Biochemist: The binder covers a patch of strands and neighbouring loops on COG1872, a protein from a hydrothermal vent metagenome. It is a nanobody of 117 residues, numbered sequentially rather than by an antibody scheme.

The target sequence is: MQREKSSHSDSPTKNYLSPAPDKAGIYLKVILQPGASKEMIVGPYQGSLKVKVNSRPVEGAANKNLVALISKSMHVAKSSIVIKQGKTSRSKVLLIKGITMNEADKYIDAVIAKSNR

The starting design is: QVQLVESGGGLVQAGDSLRLSCAASGRTFGLSELGWFRQAPGKERERVASIDVNDGKTDYADSVKGRFTISRDNAKRTLYLQMNTLKPEDTAVYYCAADFFFRGRYWGQGTQVTVSS

Predicted structure:
Amino acid sequence: MQREKSSHSDSPTKNYLSPAPDKAGIYLKVILQPGASKEMIVGPYQGSLKVKVNSRPVEGAANKNLVALISKSMHVAKSSIVIKQGKTSRSKVLLIKGITMNEADKYIDAVIAKSNR
Amino acid sequence: QVQLVESGGGLVQAGDSLRLSCAASGRTFGLSELGWFRQAPGKERERVASIDVNDGKTDYADSVKGRFTISRDNAKRTLYLQMNTLKPEDTAVYYCAADFFFRGRYWGQGTQVTVSS
């Protein structure tokens, strides 16, 4: 078995980000904490980005709130965000179109820094 | 830690059909896409067909559309490539590939397909 030398993360800084093929965007791995009083991106947690949402767990409302929060945080349209995996799970993989790895990395750092104030 | 083993290659005549198989073993969580690639002597490896693991959407190279069909059997953990109306230009080593959201791409060792005129 040969493993291709990675072109997906030439300088990886975050385990929860990877480039999607053919410059389609990026993959973002998240873990939801539902039932929070405030919706926010918290920070890295066990290889995922932890996100608090103000909804009941594992329901369609949680997904809608997640997409809205990521859209705002990454400066992309909600329609550019697709839940690729984990629609009914707290652990999810998102495809975010129209954004580069460098942009996503920068925006996430800024949002986490803001949350820690 | 995924292993991919191709089989079903061989020598056939133009106009013949051939079915390739790729047996997958090992850890497959986080699998995003499966595909077939080929490499003819002196040429770069090229994508032939792919299938999205989550929605089943397929994609084909223009040179094989209408002749080749990718499919999978999840119970057997096997990926197939049905190749109909084979041409000498289809002669290549065919490789199975597994793309993961965050683990990169894994390759099989390849199986030779030779189409004589």
């Amino acid at each position: 078995m040969q493993r291709e030398k990675s072109s997906h993360s030439d300088s990886p800084t975050k385990n929860y980000l990877s480039p999607a093929p053919d410059k389609a965007g990026i993959y973002l791995k998240v873990i939801l904490q539902p039932g929070a009083s405030k919706e926010m991106i918290v920070g890295p947690y066990q290889g995922s980005l932890k996100v608090k949402v103000n909804s009941r767990p594992v329901e369609g409302a949680a997904n809608k709130n997640l997409v809205a929060l990521i859209s705002k945080s990454m400066h992309v349209a909600k329609s550019s965000i697709v839940i690729k995996q984990g629609k009914t799970s707290r652990s999810k993989v998102l495809l975010i179109k129209g954004i580069t790895m460098n942009e996503a990395d920068k925006y996430i750092d800024a949002v986490i820094a803001k949350s820690n104030r | 830690q995924v292993q991919l083993v191709e089989s079903g290659g061989g020598l056939v005549q133009a106009g013949d059909s051939l079915r390739l198989s790729c047996a997958a073993s090992g850890r497959t969580f986080g699998l995003s896409e499966l595909g077939w690639f080929r490499q003819a002597p002196g040429k770069e490896r090229e994508r032939v067909a792919s299938i999205d693991v989550n929605d089943g959407k397929t994609d084909y190279a223009d040179s094989v559309k209408g002749r080749f069909t990718i499919s999978r059997d999840n119970a057997k953990r096997t990926l197939y490539l049905q190749m109909n109306t084979l041409k000498p230009e289809d002669t290549a080593v065919y490789y199975c590939a597994a793309d993961f959201f965050f683990r990169g791409r894994y390759w099989g060792q390849g199986t030779q397909v030779t189409v004589s005129s």

How do they meet?

Structural biologist: The structures and outcomes here are all computed rather than measured, so read every effect on binding as a prediction. In the binder's CDR3 loop, Phe101 lies against target Tyr27, Lys84, Gln85 and Val93, with a backbone hydrogen bond to Ser18. Its neighbour Phe102 rests on target Tyr16, Leu17, Ser18, Tyr27, Lys29 and Val93. CDR2 reaches target Lys84 and Gln85, and framework Arg47 forms a salt bridge with target Asp22. Binder Arg103, Tyr106 and Trp107 meet the target's N-terminal stretch. This design is the first incumbent, meaning the best so far, on which each trial builds.

Biochemist: What is the verdict on N54G+F102I+Y106T?

Structural biologist: Unfavourable; predicted binding goes down. In the incumbent, Asn54 hydrogen-bonds to target Gln85, Phe102 lies across the strands, and Tyr106 leans on target Arg3. The mutations remove an amide and both rings, and the variant has no reliable placement on the target. The loss cannot be assigned to any one of them.

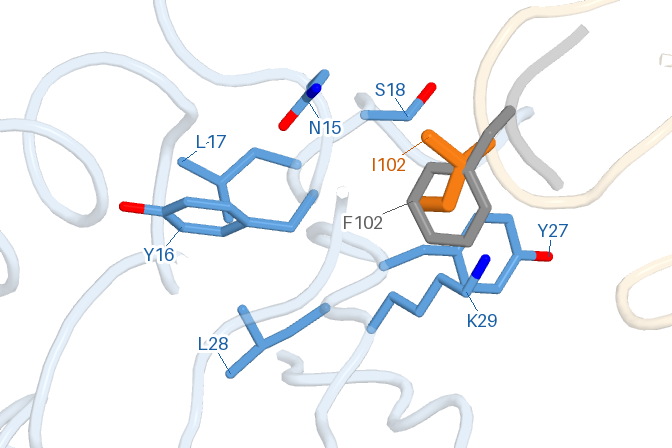
F102I is shown with target Tyr16, Leu17, Tyr27 and Lys29, the old side chain in gray, the new one in orange and the target's residues in blue. Only one of the repeated predictions is pictured each time, with dashes for its possible hydrogen bonds; the text follows the consensus of the predictions, so the two can differ.

Biochemist: True or false: relative to the incumbent, N54S would favour binding.

Structural biologist: False; it is predicted to disfavour binding. Serine is shorter than asparagine and may not reach target Gln85 from this CDR2 position. That is only an inference, since the variant's binding geometry is uncertain.

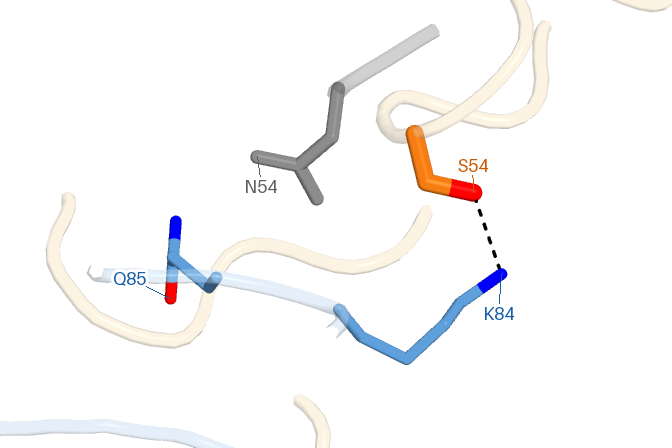
N54S is shown beside target Lys84 and Gln85.

Biochemist: Is N54D expected to keep, gain or lose binding?

Structural biologist: Likely to lose it. Aspartate keeps asparagine's shape but adds a negative charge and gives up the hydrogen-bond donor, which may spoil the pairing with target Gln85. Nearby target Lys84 might seem to welcome an acid, yet no dependable complex emerges.

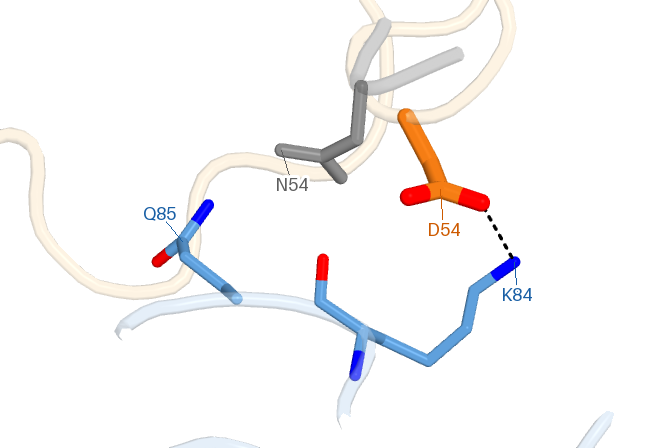
N54D is shown beside target Lys84 and Gln85.

Biochemist: True or false: R105N would cost the binder some binding.

Structural biologist: True, in the prediction. Arg105 in CDR3 only grazes target Arg3 and Glu4, so its contacts hardly explain the loss. Asparagine removes both length and positive charge, and the variant cannot be placed with confidence.

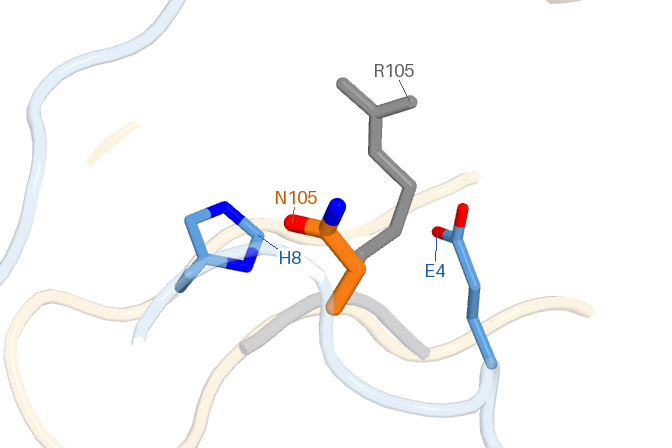
R105N, laid onto the incumbent's pose, is shown with target Glu4 and His8.

Biochemist: Is F102Y a favourable change?

Structural biologist: No, it is computed to be unfavourable. The phenylalanine ring is surrounded by target residues, including Leu17, Tyr27 and Val93. Tyrosine adds just a hydroxyl, but that could crowd the site or bury a polar group without a partner. No trustworthy pose is available to distinguish these explanations.

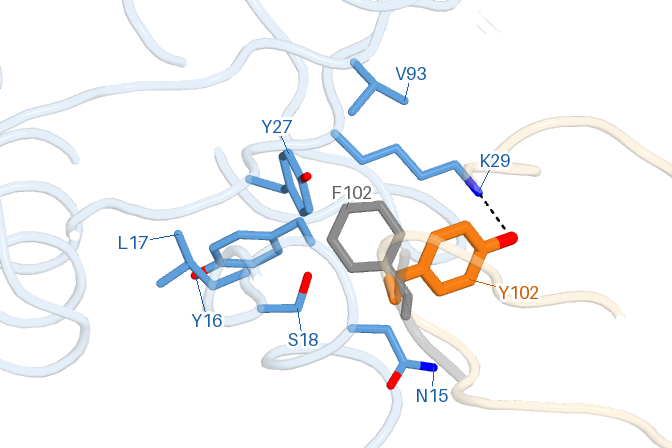
F102Y is shown among target Tyr16, Leu17, Tyr27, Lys29 and Val93.

Biochemist: What verdict would you give R105L?

Structural biologist: Unfavourable; modelled binding falls. The light touch on target Arg3 and Glu4 gives way to an unresolved interface. Since hydrophobic leucine and polar asparagine both lose, arginine's charge or reach may matter more than its contacts suggest.

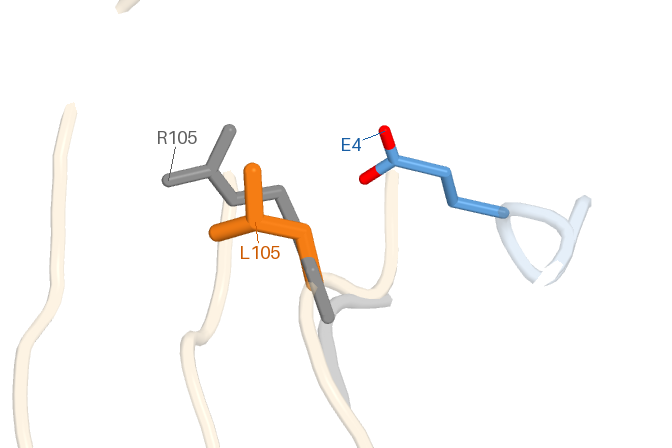
R105L, laid onto the incumbent's pose, is shown near target Glu4.

Biochemist: True or false: D52Y would favour binding.

Structural biologist: False; it is expected to weaken binding. Asp52 in CDR2 forms a salt bridge with target Lys84. Tyrosine removes the charge and introduces a large ring, possibly more than the space allows, and the variant finds no convincing position.

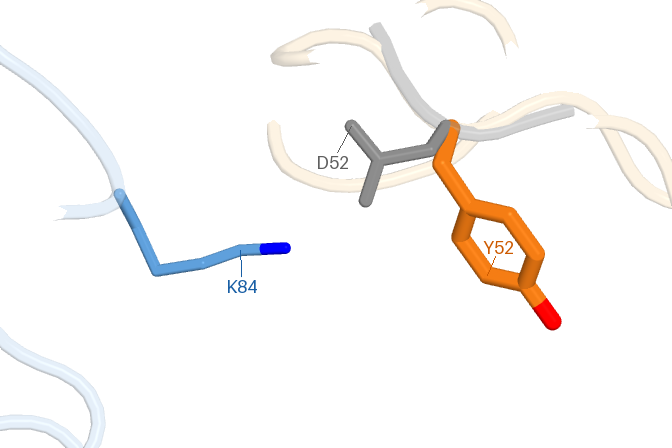
D52Y, laid onto the incumbent's pose, is shown with target Lys84.

Biochemist: Should D52N keep, gain or lose binding?

Structural biologist: It is predicted to keep about the same binding, so the incumbent stays. Asn52 makes no consistent target contact, and binder Phe101 loses its packing against target Lys84 and Gln85. Meanwhile, binder Phe29 settles against target Lys29 and Lys92, which may compensate. The salt bridge thus seems dispensable here, suggesting that tyrosine's difficulty is at least partly its bulk.

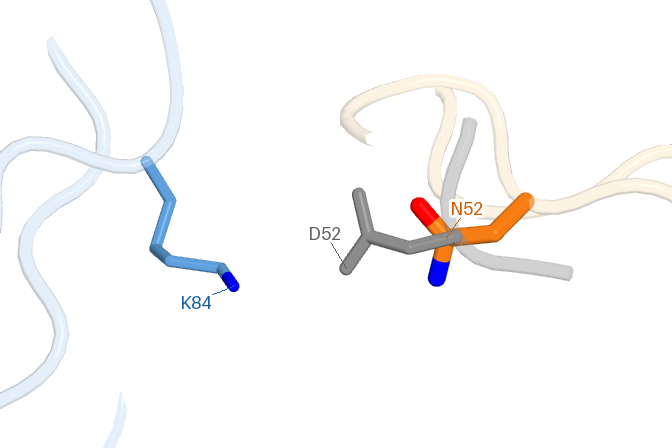
D52N is shown beside target Lys84.

Biochemist: True or false: F102T would cost some binding.

Structural biologist: True, predicted binding is weaker. Threonine is small, branched and polar, and probably cannot cover the surface that phenylalanine spans among target Tyr16, Tyr27 and Val93. Its own contacts remain undetermined.

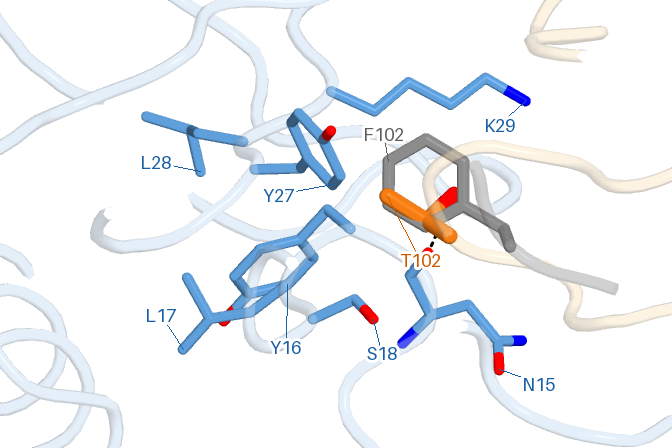
F102T is shown with target Tyr16, Leu17, Ser18, Tyr27 and Lys29.

Biochemist: Would you call L31S+R105E+Y106F favourable?

Structural biologist: No, the prediction is unfavourable. Leu31 in CDR1 only brushes target Gln85, while binder Arg105 and Tyr106 adjoin target Arg3. Glutamate at 105 could repel target Glu4, but with simultaneous mutations and no secure pose, the cause stays open. The starting design is still the incumbent.

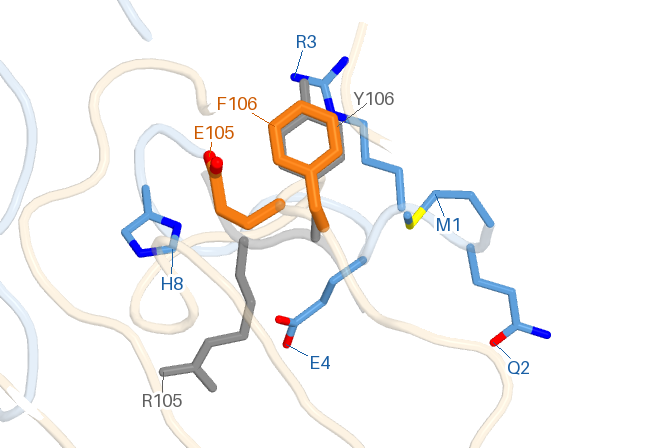
R105E+Y106F, laid onto the incumbent's pose, is shown with target Met1, Gln2, Arg3, Glu4 and His8.

Biochemist: What is the verdict on F29D+S32A+N54S?

Structural biologist: Favourable; predicted binding goes up greatly, and all three mutations carry forward into a new incumbent. In CDR1, position 29 has no steady hold on the target as either phenylalanine or aspartate. Ala32 lightly touches target Tyr27, where serine has no lasting contact. In CDR2, Ser54 trades the hydrogen bond to target Gln85 for a glancing contact with Lys84.

These small differences do not explain so large a gain. Because N54S alone is unfavourable, the benefit presumably needs one or both CDR1 mutations, but neither is isolated.

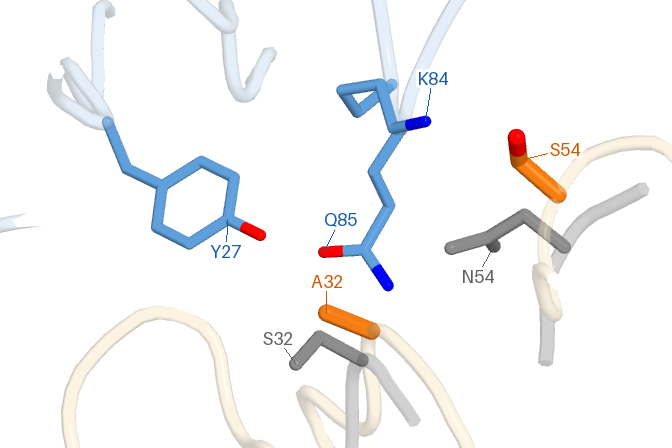
N54S+S32A is shown with target Tyr27, Lys84 and Gln85.

Biochemist: True or false: relative to this incumbent, F102Y+R103Y+R105K would favour binding.

Structural biologist: False; it is predicted to disfavour binding strongly. Besides Phe102's packing, the incumbent has a backbone hydrogen bond between its Arg103 and target Arg3. Its Arg105 now pairs backbone to backbone with target Glu4 and forms a salt bridge with target Asp22. The variant has no well-defined pose. F102Y is already unfavourable alone in the starting design, though either arginine replacement could contribute.

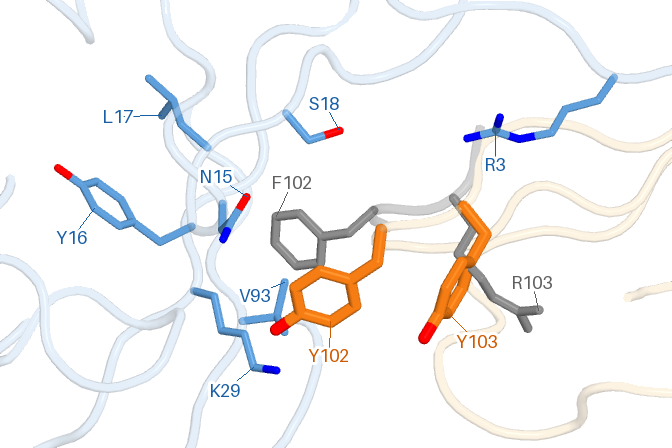
F102Y+R103Y, laid onto the incumbent's pose, is shown with target Arg3, Tyr16, Leu17, Lys29 and Val93.

Biochemist: Is A32M expected to keep, gain or lose binding?

Structural biologist: Likely to lose a great deal. Ala32 just reaches target Tyr27, and methionine might seem a way to enlarge that contact. Instead, the binder's placement becomes unreliable. I infer that there is room for alanine or serine but little for a long side chain.

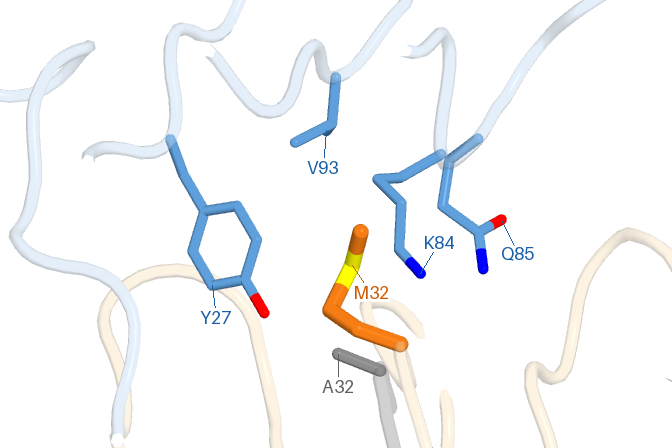
A32M is shown with target Tyr27, Lys84, Gln85 and Val93.

Biochemist: True or false: F101M+F102H+R105K would cost some binding.

Structural biologist: True, and the computed loss is large. Both phenyl rings lying on target Tyr27 and Val93 are replaced, one by a flexible chain and the other by a smaller, polar ring. Lysine keeps the charge at 105 but may pair differently with target Asp22. No credible complex results, and the individual effects cannot be separated.

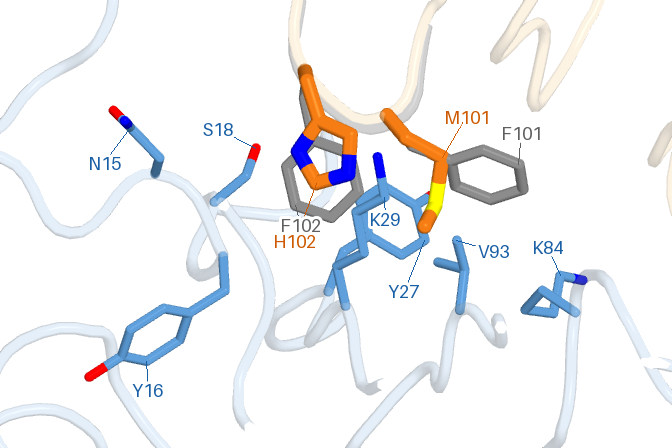
F102H+F101M, laid onto the incumbent's pose, is shown with target Tyr16, Ser18, Tyr27, Lys84 and Val93.

Biochemist: Is F101I a favourable change?

Structural biologist: No, it is predicted to be strongly unfavourable. Phe101 presents a flat ring to target Tyr27, Lys84, Gln85 and Val93, whereas the isoleucine variant has no settled fit. Isoleucine is also hydrophobic, but shorter and branched near the backbone, so the site seems to need the ring's shape as well as its nonpolar character.

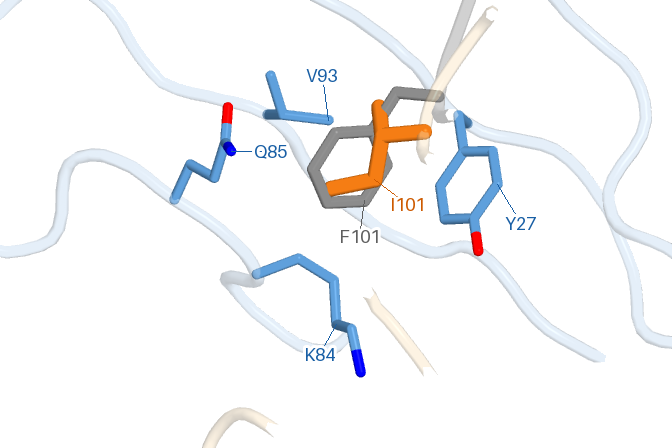
F101I is shown among target Tyr27, Lys84, Gln85 and Val93.

Biochemist: What verdict would you give G30L+S54F+F101M?

Structural biologist: Unfavourable; modelled binding drops sharply. Gly30 in CDR1 has no regular target contact, Ser54 skims target Lys84, and Phe101 lies on the strands. Leucine could restrict the loop, phenylalanine could crowd the lysine, and methionine removes the ring. With the new geometry uncertain, any of these could be responsible.

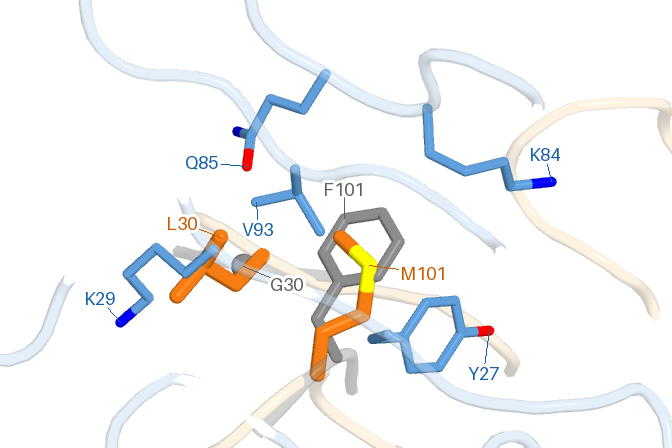
F101M+G30L is shown with target Tyr27, Lys29, Lys84, Gln85 and Val93.

Biochemist: True or false: F102L+R103Y+R105Y would favour binding.

Structural biologist: False; binding is expected to be far weaker. Leucine offers less surface than phenylalanine to target Leu17 and Tyr27. The tyrosines remove positive charge from CDR3, including the partner of target Asp22. No reliable arrangement emerges, and no single mutation can take the blame.

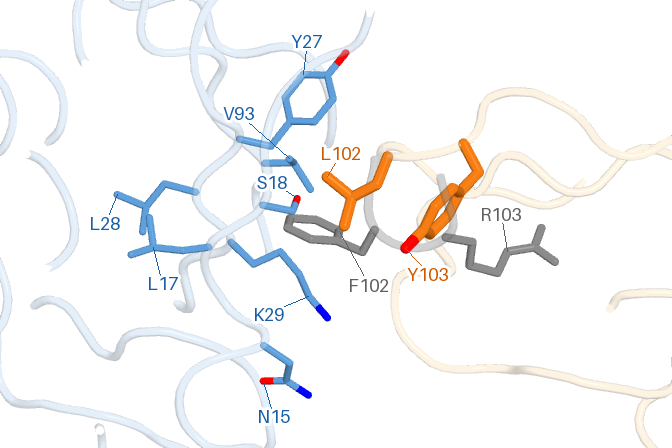
F102L+R103Y is shown with target Arg3, Leu17, Tyr27, Lys29 and Val93.

Biochemist: Should E33I keep, gain or lose binding?

Structural biologist: It is predicted to gain binding, and becomes the incumbent. Glu33 in CDR1 has no stable target contact, whereas Ile33 packs against target Pro21. Proline's nonpolar ring plausibly suits a hydrocarbon neighbour better than a carboxylate. Binder Ser54 also gains packing and a hydrogen bond with target Lys84, so some of the benefit may be indirect.

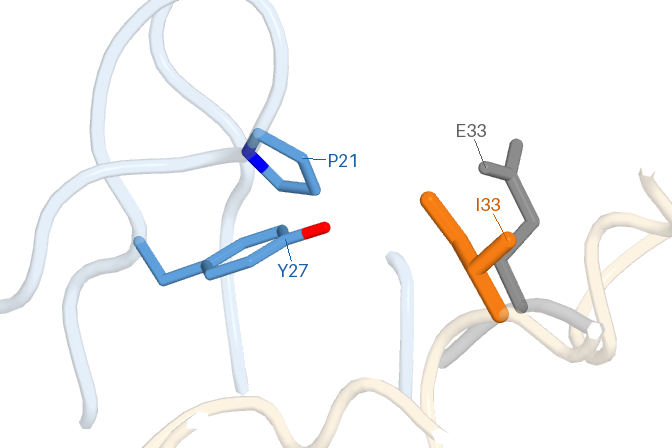
E33I is shown with target Pro21 and Tyr27.

Biochemist: Which design is best overall?

Structural biologist: The one carrying F29D+S32A+E33I+N54S. It is predicted to bind far better than the starting design, and its interface is modelled with confidence.

Its sequence is: QVQLVESGGGLVQAGDSLRLSCAASGRTDGLAILGWFRQAPGKERERVASIDVSDGKTDYADSVKGRFTISRDNAKRTLYLQMNTLKPEDTAVYYCAADFFFRGRYWGQGTQVTVSS

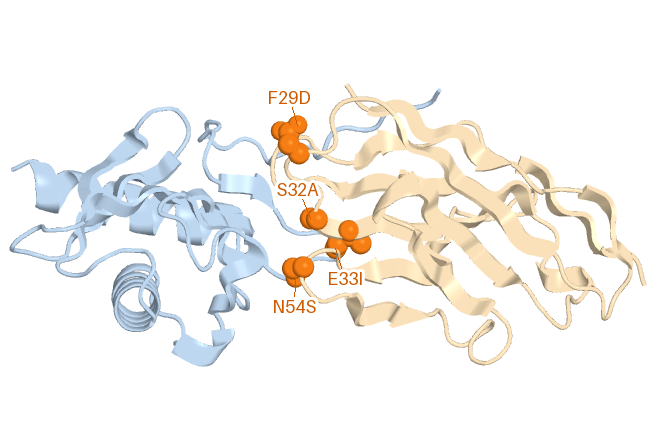
The whole final complex is shown with the target in pale blue, the binder in pale orange and the side chains that differ from the start as orange spheres.

Biochemist: What does this target want from a binder?

Structural biologist: The predictions favour phenylalanine at binder positions 101 and 102, covering the strands around target Tyr27 and Val93. Beside that core, they favour a small residue at 32 and a nonpolar isoleucine at 33 against target Pro21. Binder Asp52 and Ser54 supply compact polar partners for target Lys84, although asparagine is tolerated at 52 in the starting design. Asp29, Ala32 and Ser54 are supported only as a set.

Along the target's N-terminal stretch, binder Arg105 and Trp107 pair backbone to backbone with target Glu4 and Gln2 respectively, while binder Tyr106 rests on target Arg3. Arginine is the favoured choice at 105, even though its salt bridge to target Asp22 is not a feature of the final model.

The predictions argue against replacing either central phenylalanine, even with something similar, against bulk at 32 or 52, and against giving up Arg105. They favour keeping CDR3 intact and refining the fit of CDR1 and CDR2 around it.